Interviewer: The target is DUF465 domain-containing protein: MKTKDCNKKIKYMFPEYRDLIVQLREENPYFARLFEEHSELDKQISQLELDPVNHINDDIDAIKRKKLKLKDEIYRMLKNSEADPLT
The starting nanobody is: QVQLQESGGGLVQAGSSLRLACAATGSMSNLLNMGWYRQAPGKQRGMVAIISNIGGTDYADSVKGRFTISRDNAKNTVYLQMNSLKPEDTATYYCHALFIRRRGGRLTVVNYWGQGTQVTVSS

The predicted pose of the binder on its target:
């Protein structure tokens, strides 16, 4: 899994699911919440990295870890929906 | 292709508990999530609880701490345990399932709904 400083939107990280992600954001409150949460964390990281003197580096790292967990959750749900359901 | 059948609704007094069940029949391949929605007269249908295909859950703020969603994969059944019921929980409760379908080279969502089960909570 990769974290990059530039354009980190979920749809660009999973190009094979691009159209599906658009549908899920509109139709599924669970996915919509996950995508909104990821986007908000990305915004927070960008703001903190522009002015780090006001924040502790450990706070930035915690936000990055939460963002990564959200990305992993989204990917696992999409991957499992293409295979037989895990029990 | 998938059918959802709710059960467990009824009339109970405030403070009581109920357990709803949603039995799914048909192919469960490509399931993304299942959940419960409710609609009271004169209100829009709203999300109550969702459980994803990997076990993640989400709840409406009004039911957090009182309601629990769970899934029994062996029975293809999703449950909603409703504790500390209030009159404002009175509604028709609908089971919902969301699947992914590939049509040609494109993935799309498909939704299935149950017919609903009535829950009435008297004061």
């Amino acid at each position: 899994m990769k974290t990059k400083d530039c354009n980190k939107k979920i749809k660009y990280m999973f190009p094979e699911y691009r159209d599906l992600i658009v549908q899920l954001r509109e139709e599924n409150p669970y996915f919509a919440r996950l995508f909104e949460e990821h986007s908000e964390l990305d915004k927070q990281i960008s703001q903190l990295e522009l002015d780090p003197v006001n924040h502790i580096n450990d706070d930035i790292d915690a936000i990055k870890r939460k963002k990564l967990k959200l990305k992993d959750e989204i990917y696992r749900m999409l991957k499992n929906s293409e295979a037989d359901p895990l029990t | 292709q998938v059918q959802l059948q709710e059960s467990g609704g009824g009339l109970v007094q405030a403070g009581s508990s109920l357990r709803l069940a949603c039995a799914a029949t048909g192919s469960m391949s490509n399931l993304l999530n299942m959940g419960w929605y409710r609609q009271a007269p004169g209100k829009q249908r709203g999300m109550v609880a969702i459980i994803s295909n990997i076990g993640g859950t989400d709840y409406a703020d009004s039911v957090k701490g009182r309601f629990t969603i769970s899934r029994d994969n062996a029975k293809n059944t999703v449950y909603l345990q409703m504790n500390s019921l209030k009159p404002e929980d009175t509604a028709t409760y609908y089971c919902h399932a969301l699947f992914i379908r590939r049509r040609g080279g494109r993935l799309t969502v498909v939704n299935y709904w149950g017919q609903g089960t009535q829950v009435t909570v008297s004061s």
Every structure and outcome here is computed, not measured.

Does the binder gain or lose affinity with Ser52Trp + Leu98Asn?

Designer: It is predicted to lose a great deal. In the starting design, our reference, Ser52 in CDR2 lies against target Tyr30 and Met77, and Leu98 in CDR3 meets target Asn28. The variant has no reliable pose. Tryptophan may crowd its site, or asparagine may give up useful packing.

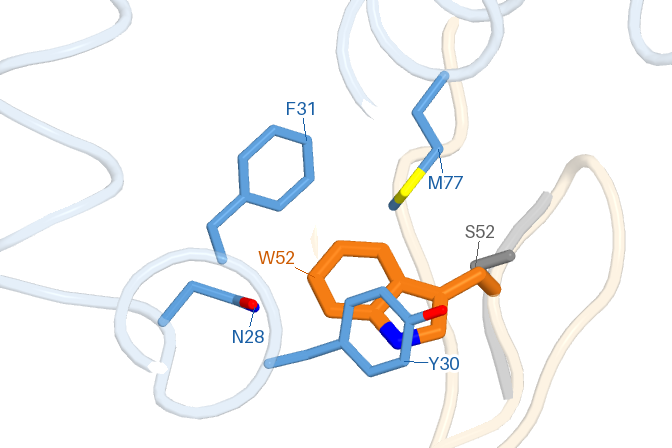
Ser52Trp overlaid on the earlier pose, with the old side chain gray, the new one orange, and target Asn28, Tyr30, Phe31 and Met77 blue. Throughout, dashed lines are the polar contacts of just the one model drawn; some don't hold up in repeat predictions, and the text doesn't count them.

Interviewer: Assume Ile50Arg + Ser52Asn is introduced. Is binding predicted to drop?

Designer: Yes, it is predicted to drop steeply. Binder Ile50 rests on target Pro29 and Tyr30, beside the Ser52 contact. Larger, polar side chains probably suit this rather nonpolar patch poorly, though their placement is uncertain.

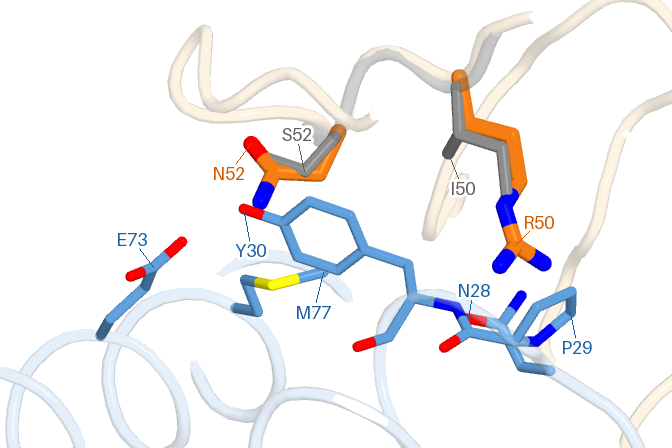
Ile50Arg + Ser52Asn overlaid on the earlier pose, near target Pro29, Tyr30 and Met77.

Interviewer: Verdict on Ile100Leu?

Designer: Detrimental, by prediction. Ile100 in CDR3 touches target Leu20 and Ser81, while the leucine variant cannot be placed confidently. Leucine is the same size but branches farther from the backbone, so shape seems to matter here.

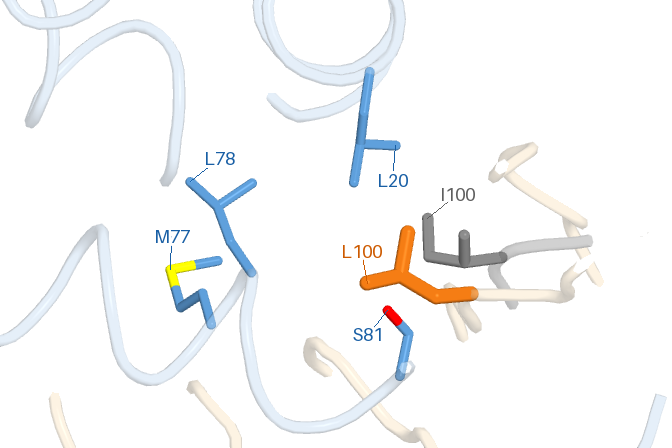
Ile100Leu with target Leu20, Met77, Leu78 and Ser81.

Interviewer: Does Leu107Ser push affinity up or down?

Designer: Neither direction, the prediction suggests, so the reference keeps leucine. Serine sheds the packing against target Tyr17, Leu20 and Glu82, and binder Arg102 loses its salt bridge to that glutamate. The backbone hydrogen bond to target Gln23 survives and may matter more than this CDR3 side chain.

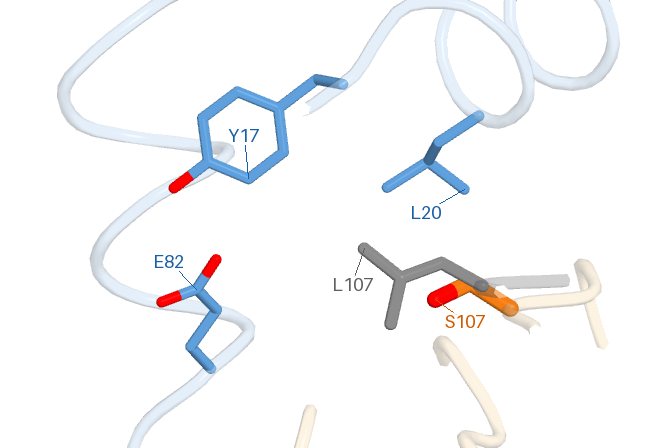
Leu107Ser with target Tyr17, Leu20 and Glu82.

Interviewer: Should Asn53Trp + Leu98Gln bind worse than the reference?

Designer: Yes, it is expected to bind worse. Binder Asn53 hydrogen-bonds to the backbone of target Met77, and binder Leu98 leans on target Asn28. A bulky ring could disrupt that bond and a polar amide could weaken the packing, but there is no dependable pose to check.

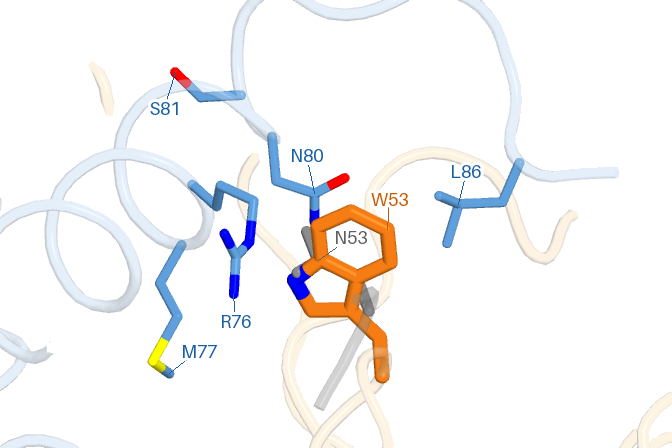
Asn53Trp with target Arg76, Met77, Asn80 and Ser81.

Interviewer: Does Ser29Arg + Leu98Met gain or lose affinity?

Designer: It gains predicted affinity and becomes the reference. In CDR1, Arg29 replaces serine's hydrogen bond to target Asp84 with a salt bridge. The flexible Met98 keeps the contact with target Asn28 and also reaches Glu27, while binder Asn30 picks up target Ala83. Either change could be responsible.

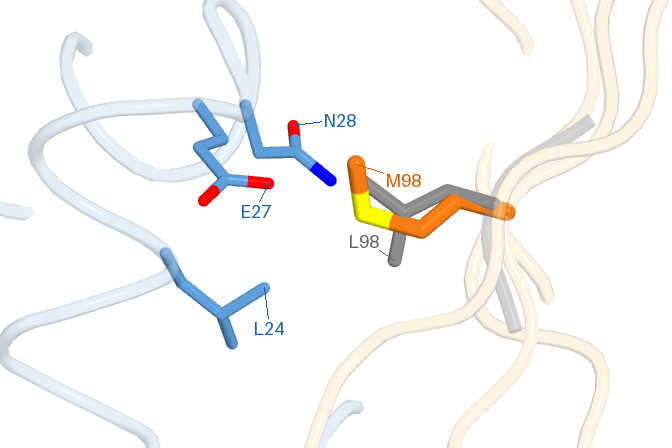
Leu98Met with target Leu24, Glu27 and Asn28.

Interviewer: Suppose the next trial introduces Leu32Ile + Asn33His. Is binding predicted to drop?

Designer: Yes, the predicted drop is large. In CDR1, Leu32 nestles against target Leu24, Met77 and Ser81, and Asn33 hydrogen-bonds to target Asn28. Altered branching or a larger ring may spoil a close fit, although the variant's pose is unresolved.

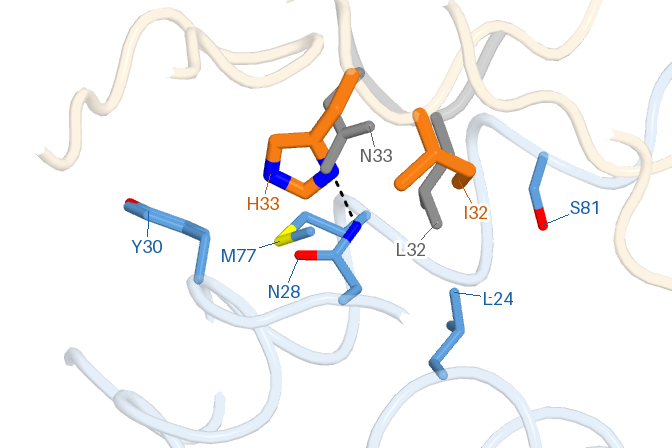
Leu32Ile + Asn33His with target Leu24, Asn28, Met77 and Ser81.

Interviewer: Your verdict on Asn30His + Arg102Val?

Designer: Predicted to be detrimental. His30 retains the hydrogen bond to the backbone of target Ser81, but its packing shifts from target Ala83 to Glu82. Valine cannot form arginine's salt bridge with Glu82, and binder Leu32 loses target Ser81, though some packing appears elsewhere. That bridge also disappears in the neutral Leu107Ser trial, so its loss alone is a doubtful explanation.

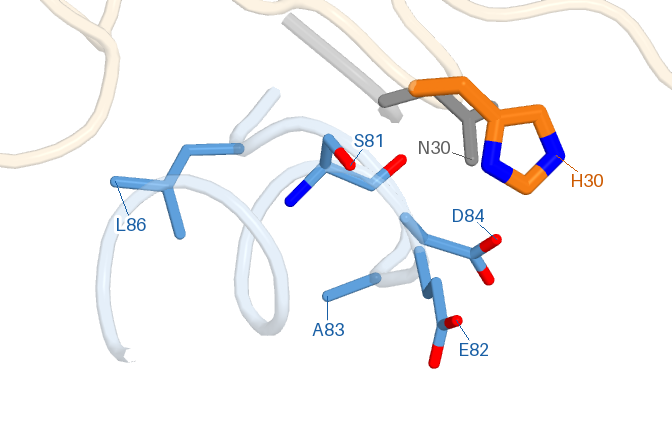
Asn30His with target Ser81, Glu82, Ala83 and Asp84.

Interviewer: Would Gly56His move affinity up or down?

Designer: Down, as modelled. Gly56 in CDR2 only grazes target Tyr30, whereas histidine lies against target Glu73 and hydrogen-bonds to it. Binder Asn30 loses its contact with target Ala83, but the contacts do not clearly explain the decline.

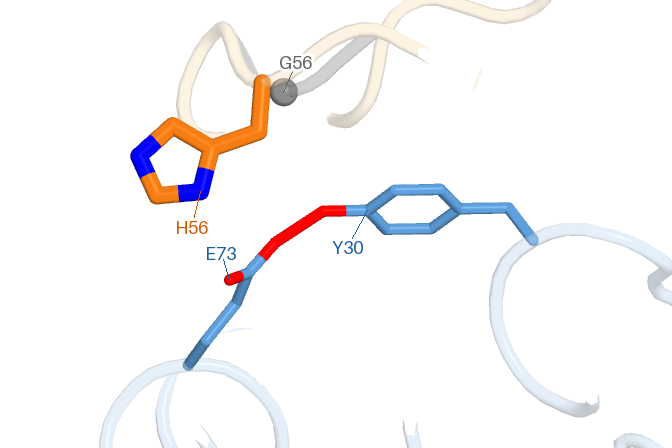
Gly56His with target Tyr30 and Glu73.

Interviewer: In deciding what to keep, should we expect Val109Thr to bind worse?

Designer: No, it is predicted to bind better, and it becomes the reference. Before the change, Val109 in CDR3 simply rests against target Gln23. Threonine hydrogen-bonds to target Gln23 and Glu27, with a backbone hydrogen bond to Gln23 as well. It has nearly valine's shape, and its hydroxyl plausibly suits these polar neighbours better than a methyl does.

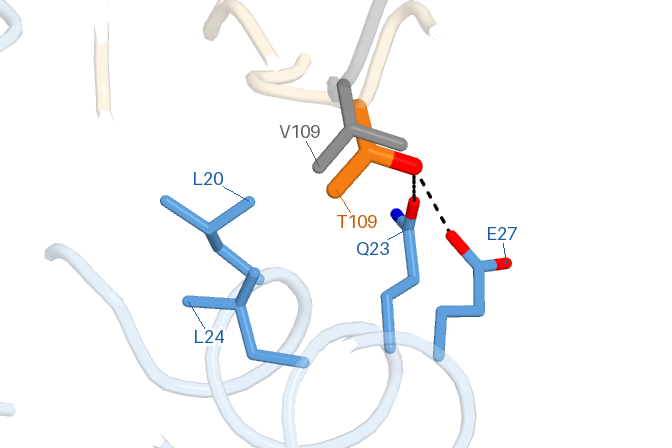
Val109Thr with target Leu20, Gln23, Leu24 and Glu27.

Interviewer: Is affinity gained or lost with Arg106Trp + Thr108Asp?

Designer: Neither; predicted affinity is conserved, and the reference stands. Binder position 106 has no lasting target contact with either side chain, and position 108 only brushes target Leu20 and Gln23. Backbone-mediated hydrogen bonds from binder Asn30 to target Ser81 and binder Thr109 to target Gln23 disappear without evident cost.

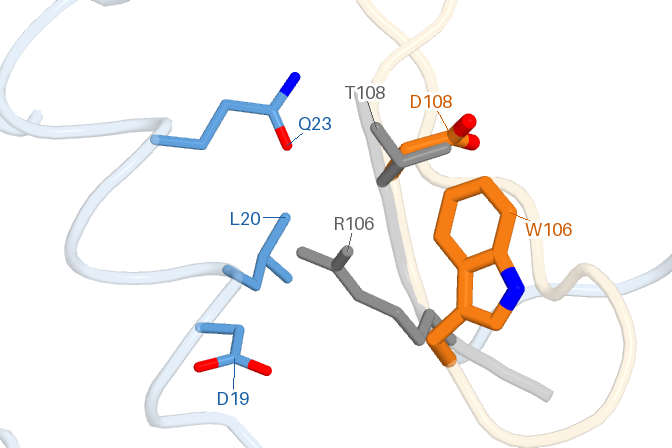
Arg106Trp + Thr108Asp with target Asp19, Leu20 and Gln23.

Interviewer: Assume Arg29Ser + Met98Leu restores those starting residues. Does predicted binding fall?

Designer: No, it is predicted to stay level, and the reference keeps Arg29 and Met98. The salt bridge to target Asp84 and the packing against target Glu27 go, but binder Leu32 gains target Leu78 and framework Tyr37 gains target Pro29. These may compensate, or the earlier pair may matter less now that Thr109 engages Glu27.

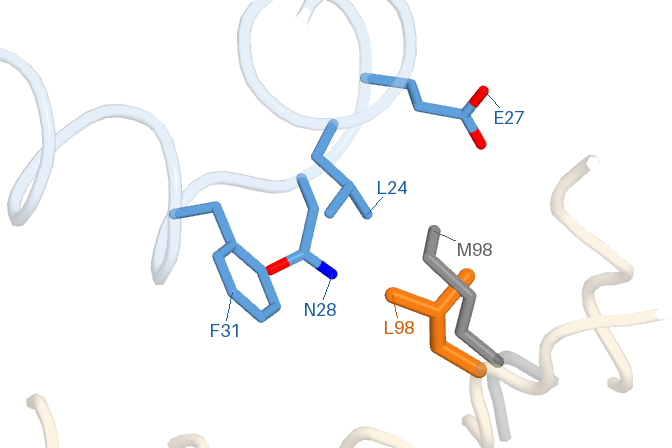
Met98Leu with target Leu24, Glu27, Asn28 and Phe31.

Interviewer: Verdict on Arg106Asn?

Designer: Neutral in the prediction, so it is not carried forward. Neither side chain holds a steady contact with the target, which probably explains the tolerance at this CDR3 position.

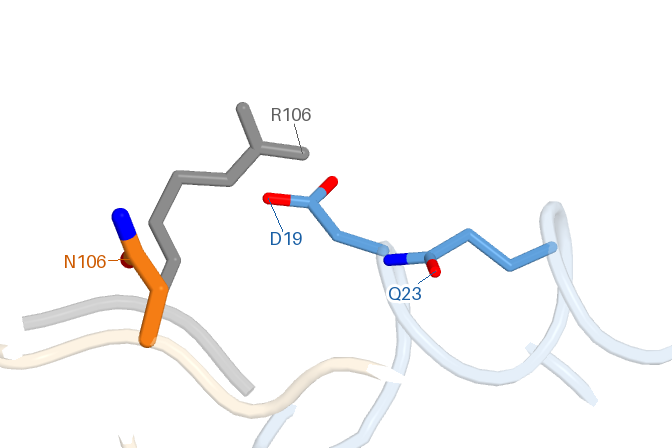
Arg106Asn with target Asp19 and Gln23.

Interviewer: Which way does Leu32Arg + Arg106Pro push affinity?

Designer: Far down, by prediction. Binder Leu32 sits among target Leu24, Phe31, Met77 and Ser81, a mostly hydrophobic site where burying a charge is likely costly. Binder Arg106 has no stable contact to lose, but proline could distort its loop. The variant lacks a trustworthy pose, and both changes remain suspects.

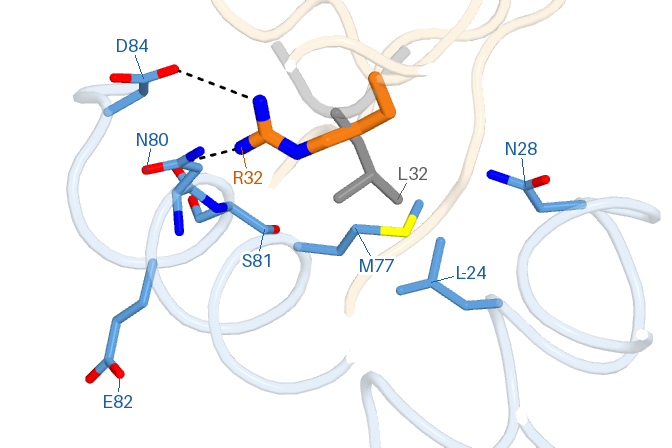
Leu32Arg with target Leu24, Asn28, Met77 and Ser81.

Interviewer: Should Ile50Phe + Ile54Arg bind worse than the reference?

Designer: Yes, it is expected to bind much worse. Phe50 keeps target Tyr30 but trades Pro29 for Asn28. Binder Ile54 lies along target Glu73, Arg76 and Met77; arginine forms a salt bridge with Glu73, but loses Met77 and brings its positive charge close to Arg76. CDR1 also loses hydrogen bonds to target Ser81 and Asn28 and packing against Phe31. Repulsion and crowding in CDR2 may both contribute.

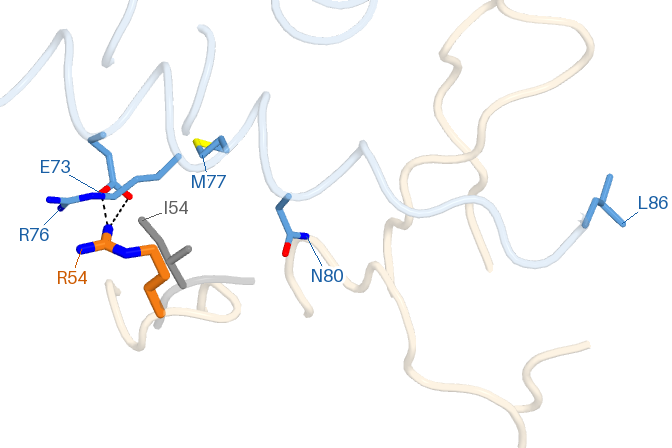
Ile54Arg with target Glu73, Arg76 and Met77.

Interviewer: Does Asn33Ser + Ile100Val gain or lose affinity?

Designer: It is predicted to gain, and both changes enter the reference. Ser33 preserves the hydrogen bond to target Asn28, and Val100 still touches target Leu20 and Ser81. Binder Leu32 loses target Phe31 and binder Ile50 loses target Pro29, so the contacts do not explain the gain. Smaller side chains may fit more easily, and valine retains the branching near the backbone that leucine lacks.

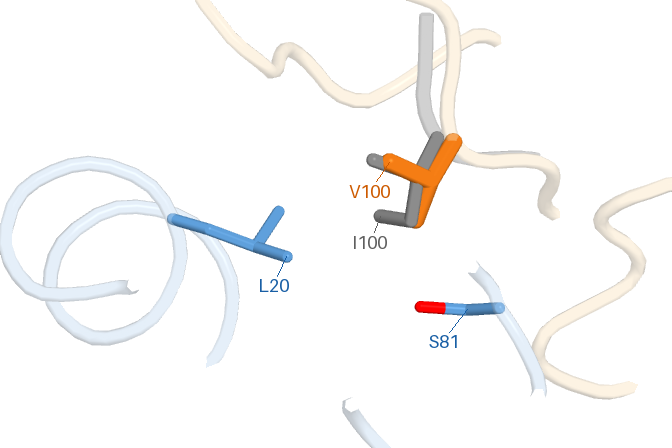
Ile100Val with target Leu20 and Ser81.

Interviewer: Assume Ser52Phe + Gly56Val is introduced. Is binding predicted to drop?

Designer: Yes, it is predicted to fall sharply. Phe52 adds target Asn28 and Phe31 to serine's contacts with Tyr30 and Met77. Val56 presses on target Tyr30 and Met77, where glycine only skims Tyr30. Meanwhile, binder Ser33 loses its hydrogen bond to target Asn28, and binder Met47 and Ile50 lose target Pro29 and Tyr30, respectively. The added bulk seems to displace neighbouring contacts.

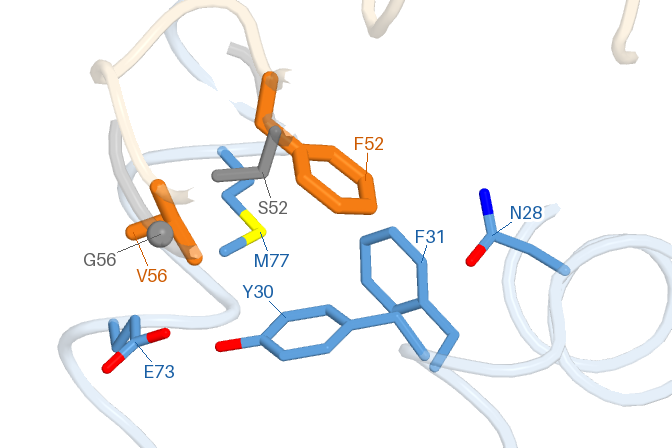
Ser52Phe + Gly56Val with target Asn28, Tyr30, Phe31 and Met77.

Interviewer: Which design comes out best overall?

Designer: The one carrying Ser29Arg + Asn33Ser + Leu98Met + Ile100Val + Val109Thr. It is predicted to bind far better than the start, with moderate confidence in its interface.
Its sequence is: QVQLQESGGGLVQAGSSLRLACAATGSMRNLLSMGWYRQAPGKQRGMVAIISNIGGTDYADSVKGRFTISRDNAKNTVYLQMNSLKPEDTATYYCHAMFVRRRGGRLTTVNYWGQGTQVTVSS

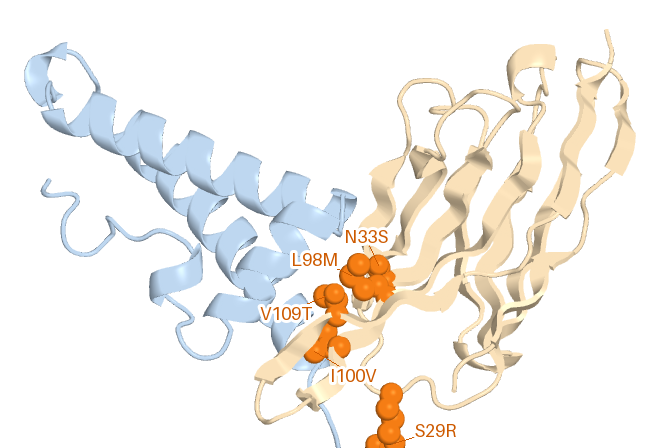
The final complex, with the target pale blue, the binder pale orange and side chains differing from the start as orange spheres.

Interviewer: What does this target want from a binder?

Designer: The predictions favor a closely fitted, nonpolar core: binder Leu32 against target Leu24 and Met77, binder Ile50 against target Tyr30, and binder Ile54 along target Glu73 and Arg76. At binder position 100, facing target Leu20 and Ser81, they prefer valine or isoleucine to leucine.

Around that core, they favor compact hydrogen-bonding residues. Binder Thr109, beside target Gln23 and Glu27, has the clearest support because its change is isolated. Binder Ser33 bonds to target Asn28, and binder Asn53 to the backbone of target Met77. Binder Asp58 forms a salt bridge with target Arg33, though no trial tests it.

Binder Arg29 and Met98 look optional, and in the final model Arg29 rests on target Pro85 instead of bridging to Asp84. Binder positions 106 to 108 tolerate several changes, even though Arg106 ends up paired with target Asp19.

The predictions favor keeping binder positions 52 and 56 small and avoiding arginine at 32, 50 and 54, although most of that evidence comes from paired changes. Extra contacts are no reason to add bulk where it may dislodge existing ones.